Student: The target is an HTH tetR-type domain-containing protein from Actinomycetota, with this sequence: MRTLRAALELFAEYGVGATSYQMIADATGVTKGAIYHQFNTKDELIIAVAEMELATLEDALEAAEALDRRTEARELLLNLVIDHAVEHRRGANTLQFDPVVVRLLSEHKPFQHFIERLYGMLVGDEPGPDTQVRLAALTCVIGGTVSHPLVGDLDDDTLRAQLLETARRLVGLPAAVSKRRTGR

The starting design is a 67-residue minibinder: GPTPRDRLEAAQEFFRRFREMLAAAEGTGKTNAEIVRDLEAEQNAESDATGSTSGNLFRVLRDWEAP

Predicted starting complex, target first:
Amino acid sequence: MRTLRAALELFAEYGVGATSYQMIADATGVTKGAIYHQFNTKDELIIAVAEMELATLEDALEAAEALDRRTEARELLLNLVIDHAVEHRRGANTLQFDPVVVRLLSEHKPFQHFIERLYGMLVGDEPGPDTQVRLAALTCVIGGTVSHPLVGDLDDDTLRAQLLETARRLVGLPAAVSKRRTGR
Amino acid sequence: GPTPRDRLEAAQEFFRRFREMLAAAEGTGKTNAEIVRDLEAEQNAESDATGSTSGNLFRVLRDWEAP
């Protein structure tokens, strides 16, 4: 079993602060010293776990970046981001709300660049307070809604549909010209 | 037009196809843009054969106002 997956599961169950290298060693069958050799600090381990969780979103971003048109790229990426957030809302997604993790990642430049790339595709990357507020709002809407107690009893399909509709309005994606369908 | 569920399904199918074609193109030197172009050609050929664009992944993803 990979050390990062064991750490993620323990972080989700006990919290980052309560998870020790010894607990990870026990879960994986490796020595605490071997884990320390790979990850000299707990901060390095936390960052590695977070990067592992973002790998699927990196693939989605690469797919969106391969599209010629911004509208198609936004539609693709928004659907995949929301699908990912809803699918992972009961496990790994709780990590993003841990105050230790939030503070650590906010200071981590590769993570900042990834988030700017991801949400810049969705809301635009022009500098200014409008873009800053829309970025912050979108991250809160997606991340905050999927794990919120008010939606805890909604099934995944219902939550996806409602969150997608809400997020689309927030990002202000351009209106498609659907009235020009030819019916061919 | 496409429903929100249709758009999600199109996005999931596009992502699945993109990853498959990317894996198949390993070592060929194709860029991601070329892979997307190949997928679009496949989608357009299917639309031509059926006489309908309603299932075309690129049309579904582009049609922002239809639910």

Where do they meet?

Tutor: The structures and binding changes we discuss are a computer model's predictions, not observations. The site is mostly helical. The target's Ala60, Ala63, Ala66, Leu67, Leu76 and Leu80 form a nonpolar patch, bordered by the acidic Asp59, Glu62, Glu72, Glu75 and Asp83. The binder meets it mainly with helices 1 and 3.

Student: What happens with asparagine in place of the binder's Phe14 and leucine in place of Phe15?

Tutor: Both sit in helix 1, where Phe14 rests on the target's Leu67 and Leu76, and Phe15 on its Asp59, Ala60 and Leu80. The predicted effect is negative, and no reliable pose emerges. Polar asparagine probably suits those leucines poorly, though either substitution could be responsible.

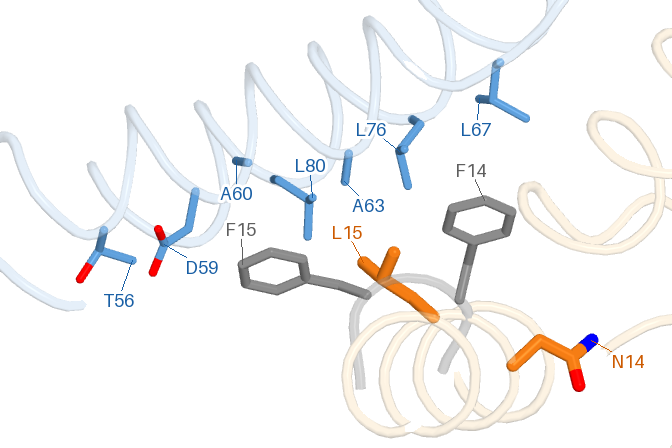
Asparagine in place of Phe14 and leucine in place of Phe15, overlaid on the earlier pose near target Leu67, Leu76 and Leu80, with old side chains gray, new ones orange and target residues blue. These views use one predicted model apiece and draw its polar contacts as dashes; some don't hold up in repeat predictions, and the text doesn't count them.

Student: And leucine in place of Ala11?

Tutor: This helix 1 alanine nestles against the target's Leu76, Asn79 and Leu80. The variant is predicted to bind more weakly and cannot be placed with confidence. There may be too little room for leucine.

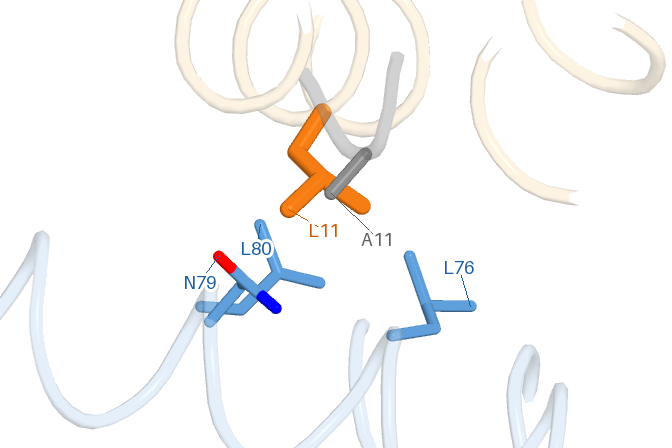
Leucine in place of Ala11, with target Leu76, Asn79 and Leu80.

Student: What about alanine in place of Ser52 with phenylalanine in place of Trp64?

Tutor: Ser52, in a loop, has no consistent target contact, while Trp64 in helix 3 lies against the target's Glu75, Arg168 and Leu173. The pair is predicted to be harmless, but is not kept. Ala52 makes no steady contact either, and Phe64 only grazes the target's Arg168 and Pro174. The binder shifts, bringing its Glu65 against the target's Thr71, which may offset the lost packing.

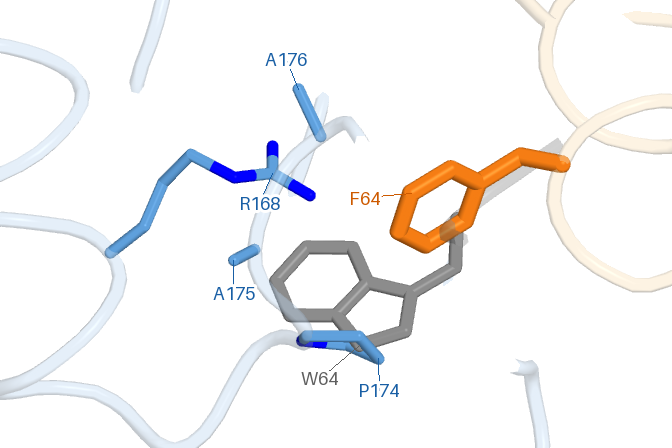
Phenylalanine in place of Trp64 near target Arg168 and Pro174, with the old binder overlaid on the new pose.

Student: How does methionine in place of Gln12 fare?

Tutor: Gln12, in helix 1, hydrogen-bonds to the target's Asp83. Predicted binding is about unchanged, and glutamine stays. Methionine cannot donate that bond, so the bond may be dispensable, but the variant's pose is too uncertain to tell.

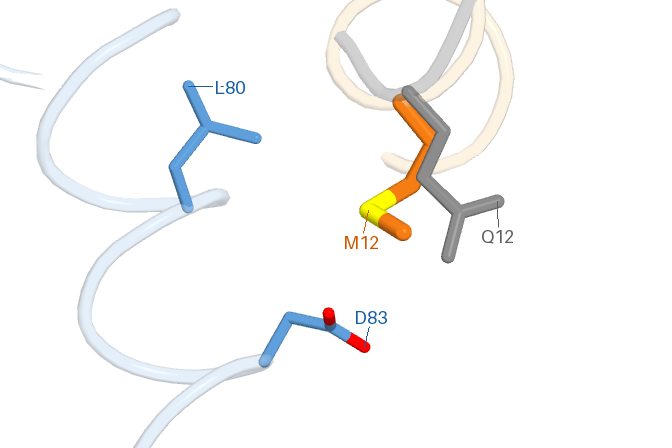
Methionine in place of Gln12, with target Leu80 and Asp83.

Student: And valine in place of Phe15?

Tutor: That ring covers the target's Asp59, Ala60 and Leu80. The variant is predicted to bind more tightly and becomes the working design. Val15 still touches Asp59 and Ala60, and the pose shifts: the binder's Phe14 reaches target Ala63, its Arg19 meets target Asp59, and its Trp64 hydrogen-bonds to the backbone of target Thr71. Some contacts go, including Gln12's hydrogen bond, but the smaller side chain may let the helix settle better overall.

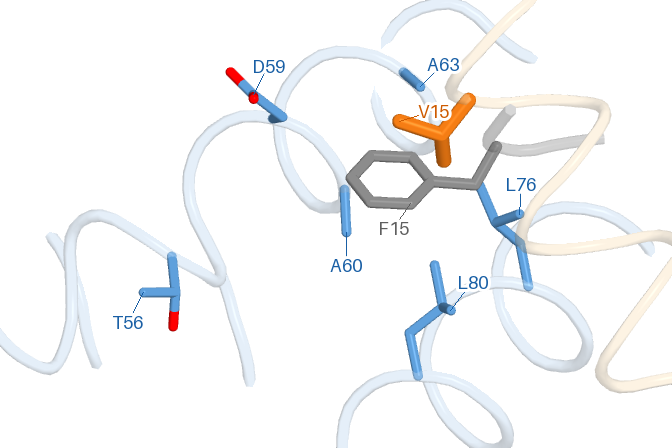
Valine in place of Phe15, with target Asp59, Ala60, Ala63 and Leu80.

Student: What does proline in place of Leu61 do?

Tutor: Leu61 leans on the target's Glu75 from helix 3. The substitution is predicted to be very harmful, leaving no dependable pose. Proline lacks the backbone hydrogen that helical bonding needs, so it probably distorts the helix.

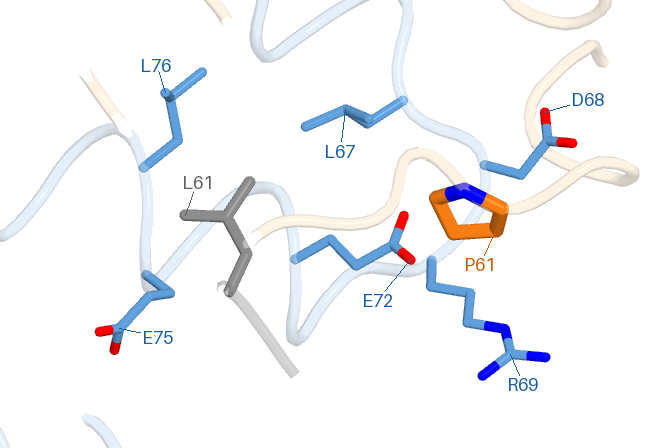
Proline in place of Leu61, overlaid on the earlier pose near target Glu72, Glu75 and Leu76.

Student: Suppose we have valine in place of Ala11 and leucine in place of Val36?

Tutor: Ala11 now touches the target's Leu76 and Leu80, and Val36 in helix 2 touches its Ala66. The calculation disfavors this pair. Val11 adds a contact with target Asp59, Leu36 moves to target Leu67, and the shifted binder loses the salt bridge from its Arg7 to target Glu75. Extra bulk at either position could be displacing it.

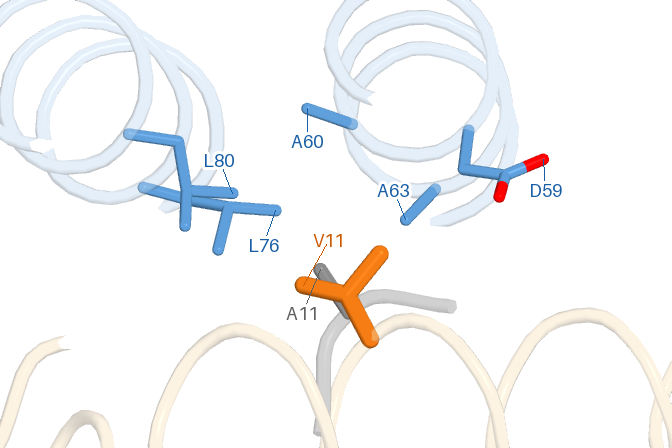
Valine in place of Ala11 near target Asp59, Leu76 and Leu80, with the old binder overlaid on the new pose.

Student: What about valine in place of Arg62?

Tutor: Arg62, in helix 3, packs against the target's Glu72 and forms a salt bridge with it, although the target's positive Arg69 is close. The variant is expected to be a much weaker binder, and its placement is unresolved. Losing the charge pair is a plausible cause, and valine is also a poor helix former.

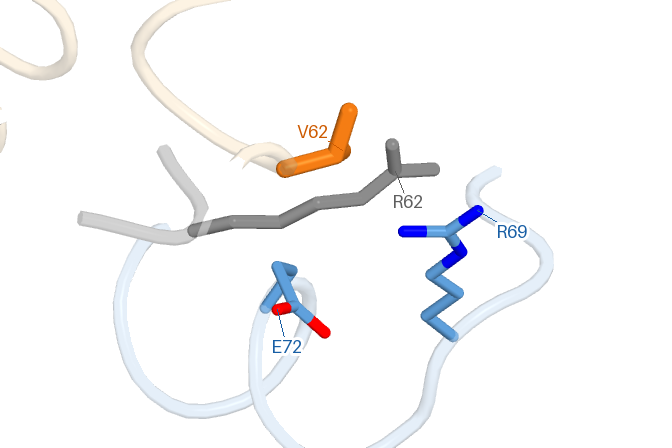
Valine in place of Arg62, with target Arg69 and Glu72.

Student: And arginine in place of Leu8?

Tutor: From helix 1, Leu8 contacts the target's Asn79, Asp83 and Arg160. Here the predicted effect is negative. Arg8 keeps the latter two contacts, and the binder's Gln12 regains its hydrogen bond, but repulsion from the target's Arg160 may outweigh that gain.

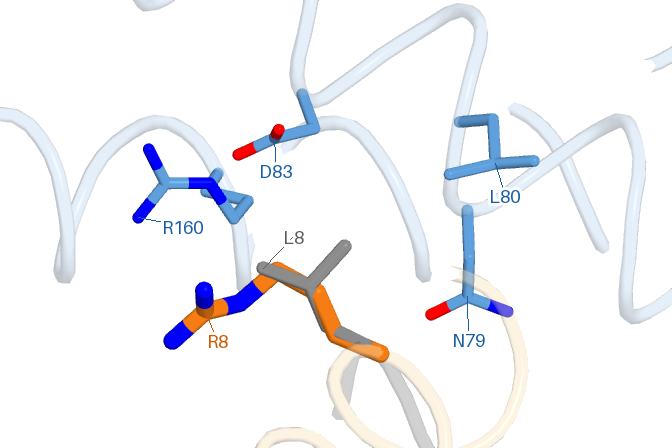
Arginine in place of Leu8, with target Asn79, Asp83 and Arg160.

Student: How about isoleucine in place of Ala11?

Tutor: Alanine's methyl group sits against the target's Leu76 and Leu80. Isoleucine is predicted to be harmful. It touches both leucines and target Asn79, but the pose moves, and the binder's Leu8 and Arg62 lose packing against target Asn79 and Glu72, respectively. Together with the leucine and valine variants, this suggests that position 11 needs to be small.

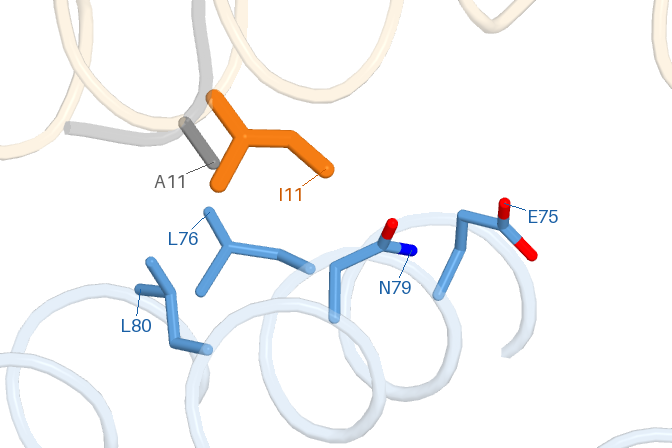
Isoleucine in place of Ala11, with target Leu76, Asn79 and Leu80.

Student: What comes of alanine in place of Arg62 with tryptophan in place of Glu65?

Tutor: Arg62 pairs with the target's Glu72, while Glu65, also in helix 3, touches and hydrogen-bonds to its Thr71. The calculation strongly disfavors the variant and gives no trustworthy pose. Both variants lacking Arg62 fare badly, which points to the salt bridge, though tryptophan may contribute here.

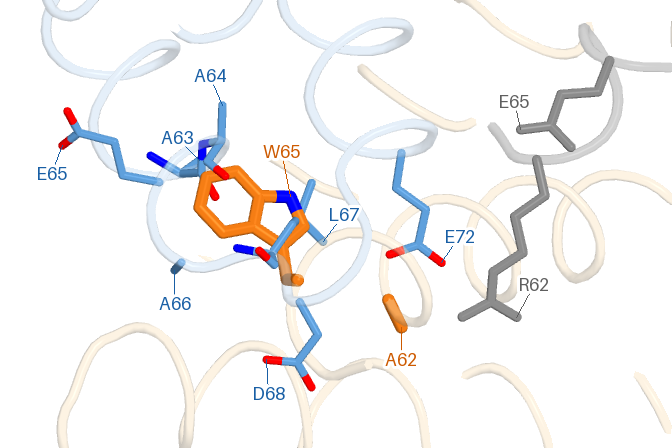
Alanine in place of Arg62 and tryptophan in place of Glu65, overlaid on the earlier pose near target Leu67, Asp68 and Glu72.

Student: And arginine in place of Leu22 with leucine in place of Phe58?

Tutor: Leu22 in helix 1 has no lasting target contact, and Phe58 in helix 3 just brushes the target's Leu67 and Glu72. The predicted effect is positive, so both enter the working design. Arg22 forms salt bridges with target Asp59 and Glu62, while the binder's Leu58 and Leu61 pack against target Glu72. Among other changes, the binder's Arg7 loses its bridge to target Glu75. Matching the acidic border probably helps, but the two substitutions are not separated here.

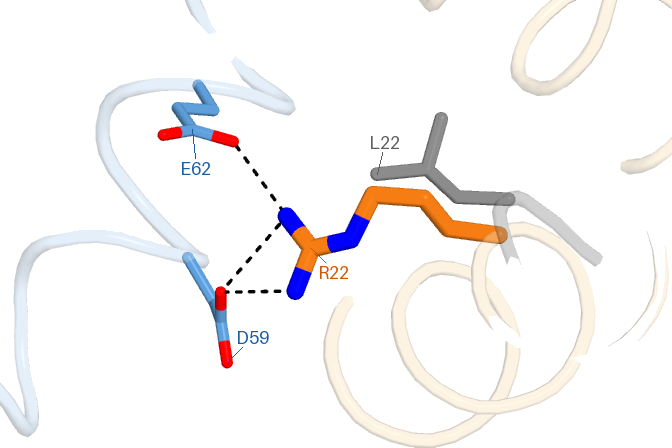
Arginine in place of Leu22, with target Asp59 and Glu62.

Student: What about leucine in place of Arg7 and glutamine in place of Pro67?

Tutor: Arg7, in helix 1, now only skims the target's Asn79, and the terminal Pro67 has no steady partner. This variant is expected to be a stronger binder, and both substitutions are carried forward. Leu7 packs against target Asn79, while Gln67 lightly touches target Val177. Trading an unpaired charge for nonpolar packing may explain it, though glutamine could share the credit.

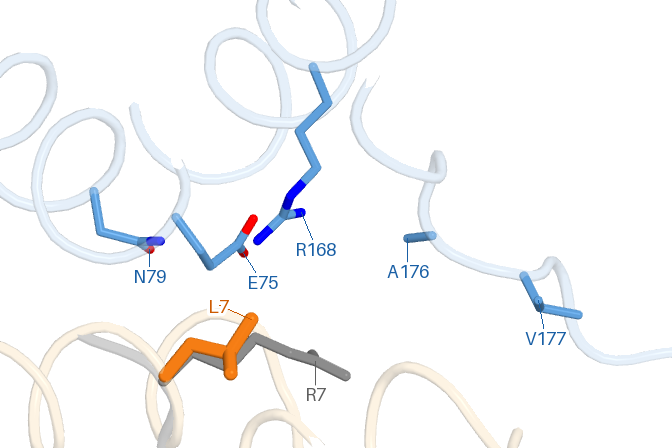
Leucine in place of Arg7, with target Glu75, Asn79 and Arg168.

Student: And asparagine in place of Arg22?

Tutor: Arg22 bridges the target's Asp59 and Glu62. The variant is predicted to bind far more weakly, with no clear pose. Short, neutral asparagine cannot make those salt bridges, which supports the inference that they matter.

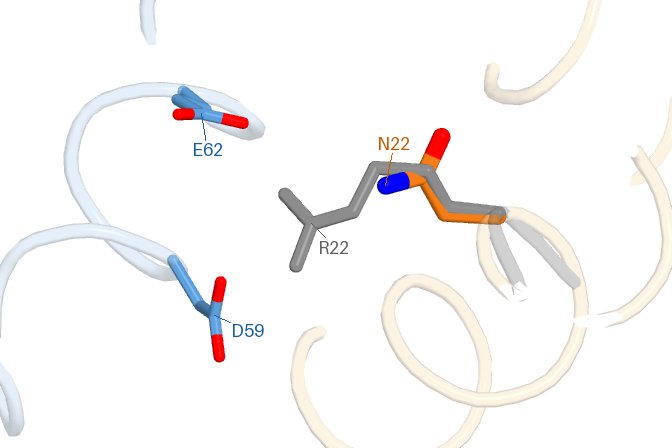
Asparagine in place of Arg22, overlaid on the earlier pose near target Asp59 and Glu62.

Student: What happens with phenylalanine in place of Gln12 and methionine in place of Phe14?

Tutor: Gln12 is hydrogen-bonded to the target's Asp83 again, and Phe14 lies on its Ala63 and Leu67. The predicted effect is strongly negative, and the binder's position is uncertain. Since Gln12 tolerates methionine in the starting design, losing the ring at 14 is a reasonable suspect, but a bulky ring beside target Asp83 could also hurt.

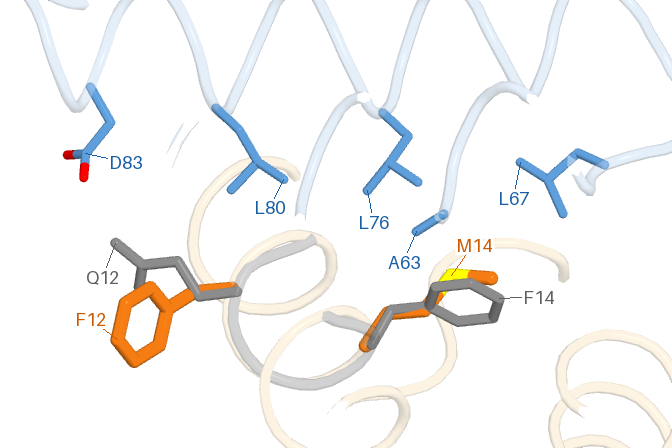
Phenylalanine in place of Gln12 and methionine in place of Phe14, with target Ala63, Leu67 and Asp83.

Student: How does phenylalanine in place of Trp64 do alone?

Tutor: Trp64 rests on the target's Arg168. The calculation has no real preference, so tryptophan stays. Phenylalanine hardly reaches that arginine, suggesting that this packing adds little.

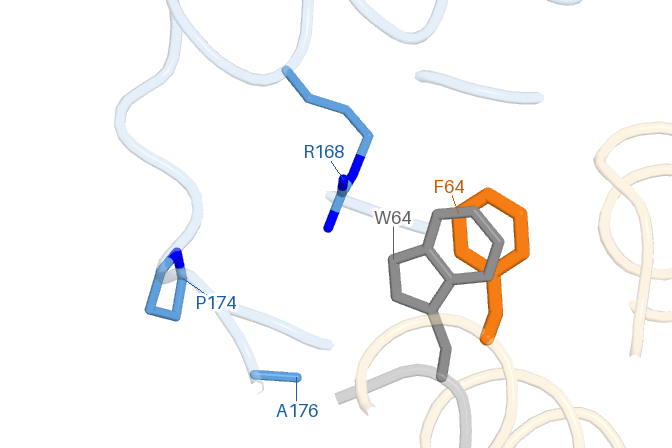
Phenylalanine in place of Trp64, with target Arg168, Pro174 and Ala176.

Student: And tyrosine in place of Leu57?

Tutor: Leu57, in helix 3, touches the target's Leu76. Tyrosine is predicted to be helpful and joins the working design. It keeps that packing and adds hydrogen bonds to the backbone of target Glu72 and Leu76. The binder's Leu7 and Leu8 also gain contacts with target Glu75 and Asn79, respectively. A ring tipped with a hydroxyl probably suits a spot where nonpolar surface adjoins accessible backbone.

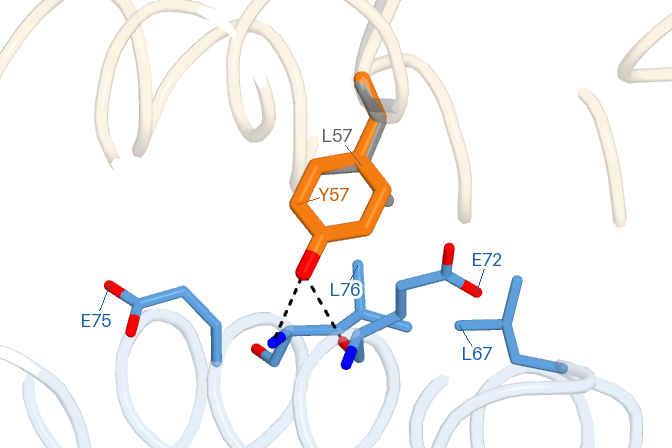
Tyrosine in place of Leu57, with target Glu72 and Leu76.

Student: Which design is best overall?

Tutor: The predictions favor this one: GPTPRDLLEAAQEFVRRFREMRAAAEGTGKTNAEIVRDLEAEQNAESDATGSTSGNYLRVLRDWEAQ

It differs from the start at Leu7, Val15, Arg22, Tyr57, Leu58 and Gln67. It is predicted to bind far more tightly, with a confidently modelled interface.

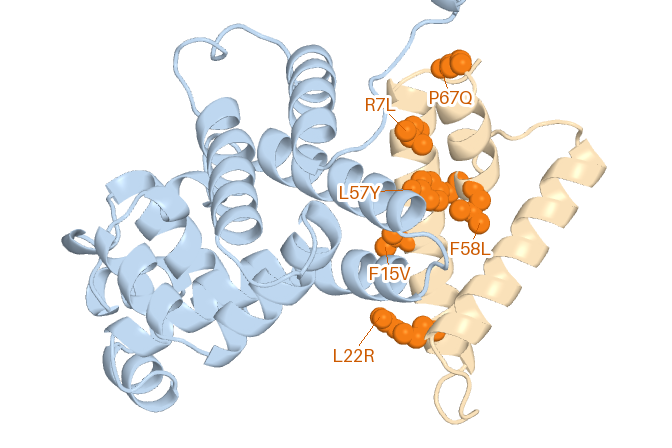
The final complex, with the target pale blue, the binder pale orange and side chains that differ from the start as orange spheres.

Student: So what does this target want from a binder?

Tutor: The predictions favor a closely fitted nonpolar face on helix 1. Against the target's alanines and leucines, that means small Ala11, compact Val15, and the rings of Phe14 and Phe18, although neither ring is tested alone. The binder's Leu7 and Leu8 extend this face toward target Glu75 and Asn79.

At the acidic border, they favor arginine at binder position 22, reaching target Asp59 and Glu62. The binder's Arg62 also looks worth keeping, although its bridge to target Glu72 is not among the final contacts. On helix 3, they favor Tyr57 for packing and backbone hydrogen bonds, with Leu58 and Leu61 against target Glu72, while position 64 accepts tryptophan or phenylalanine.

They disfavor extra bulk at binder position 11, a positive charge at 8 beside the target's Arg160, proline at 61 within helix 3, and giving up the arginines at 22 and 62.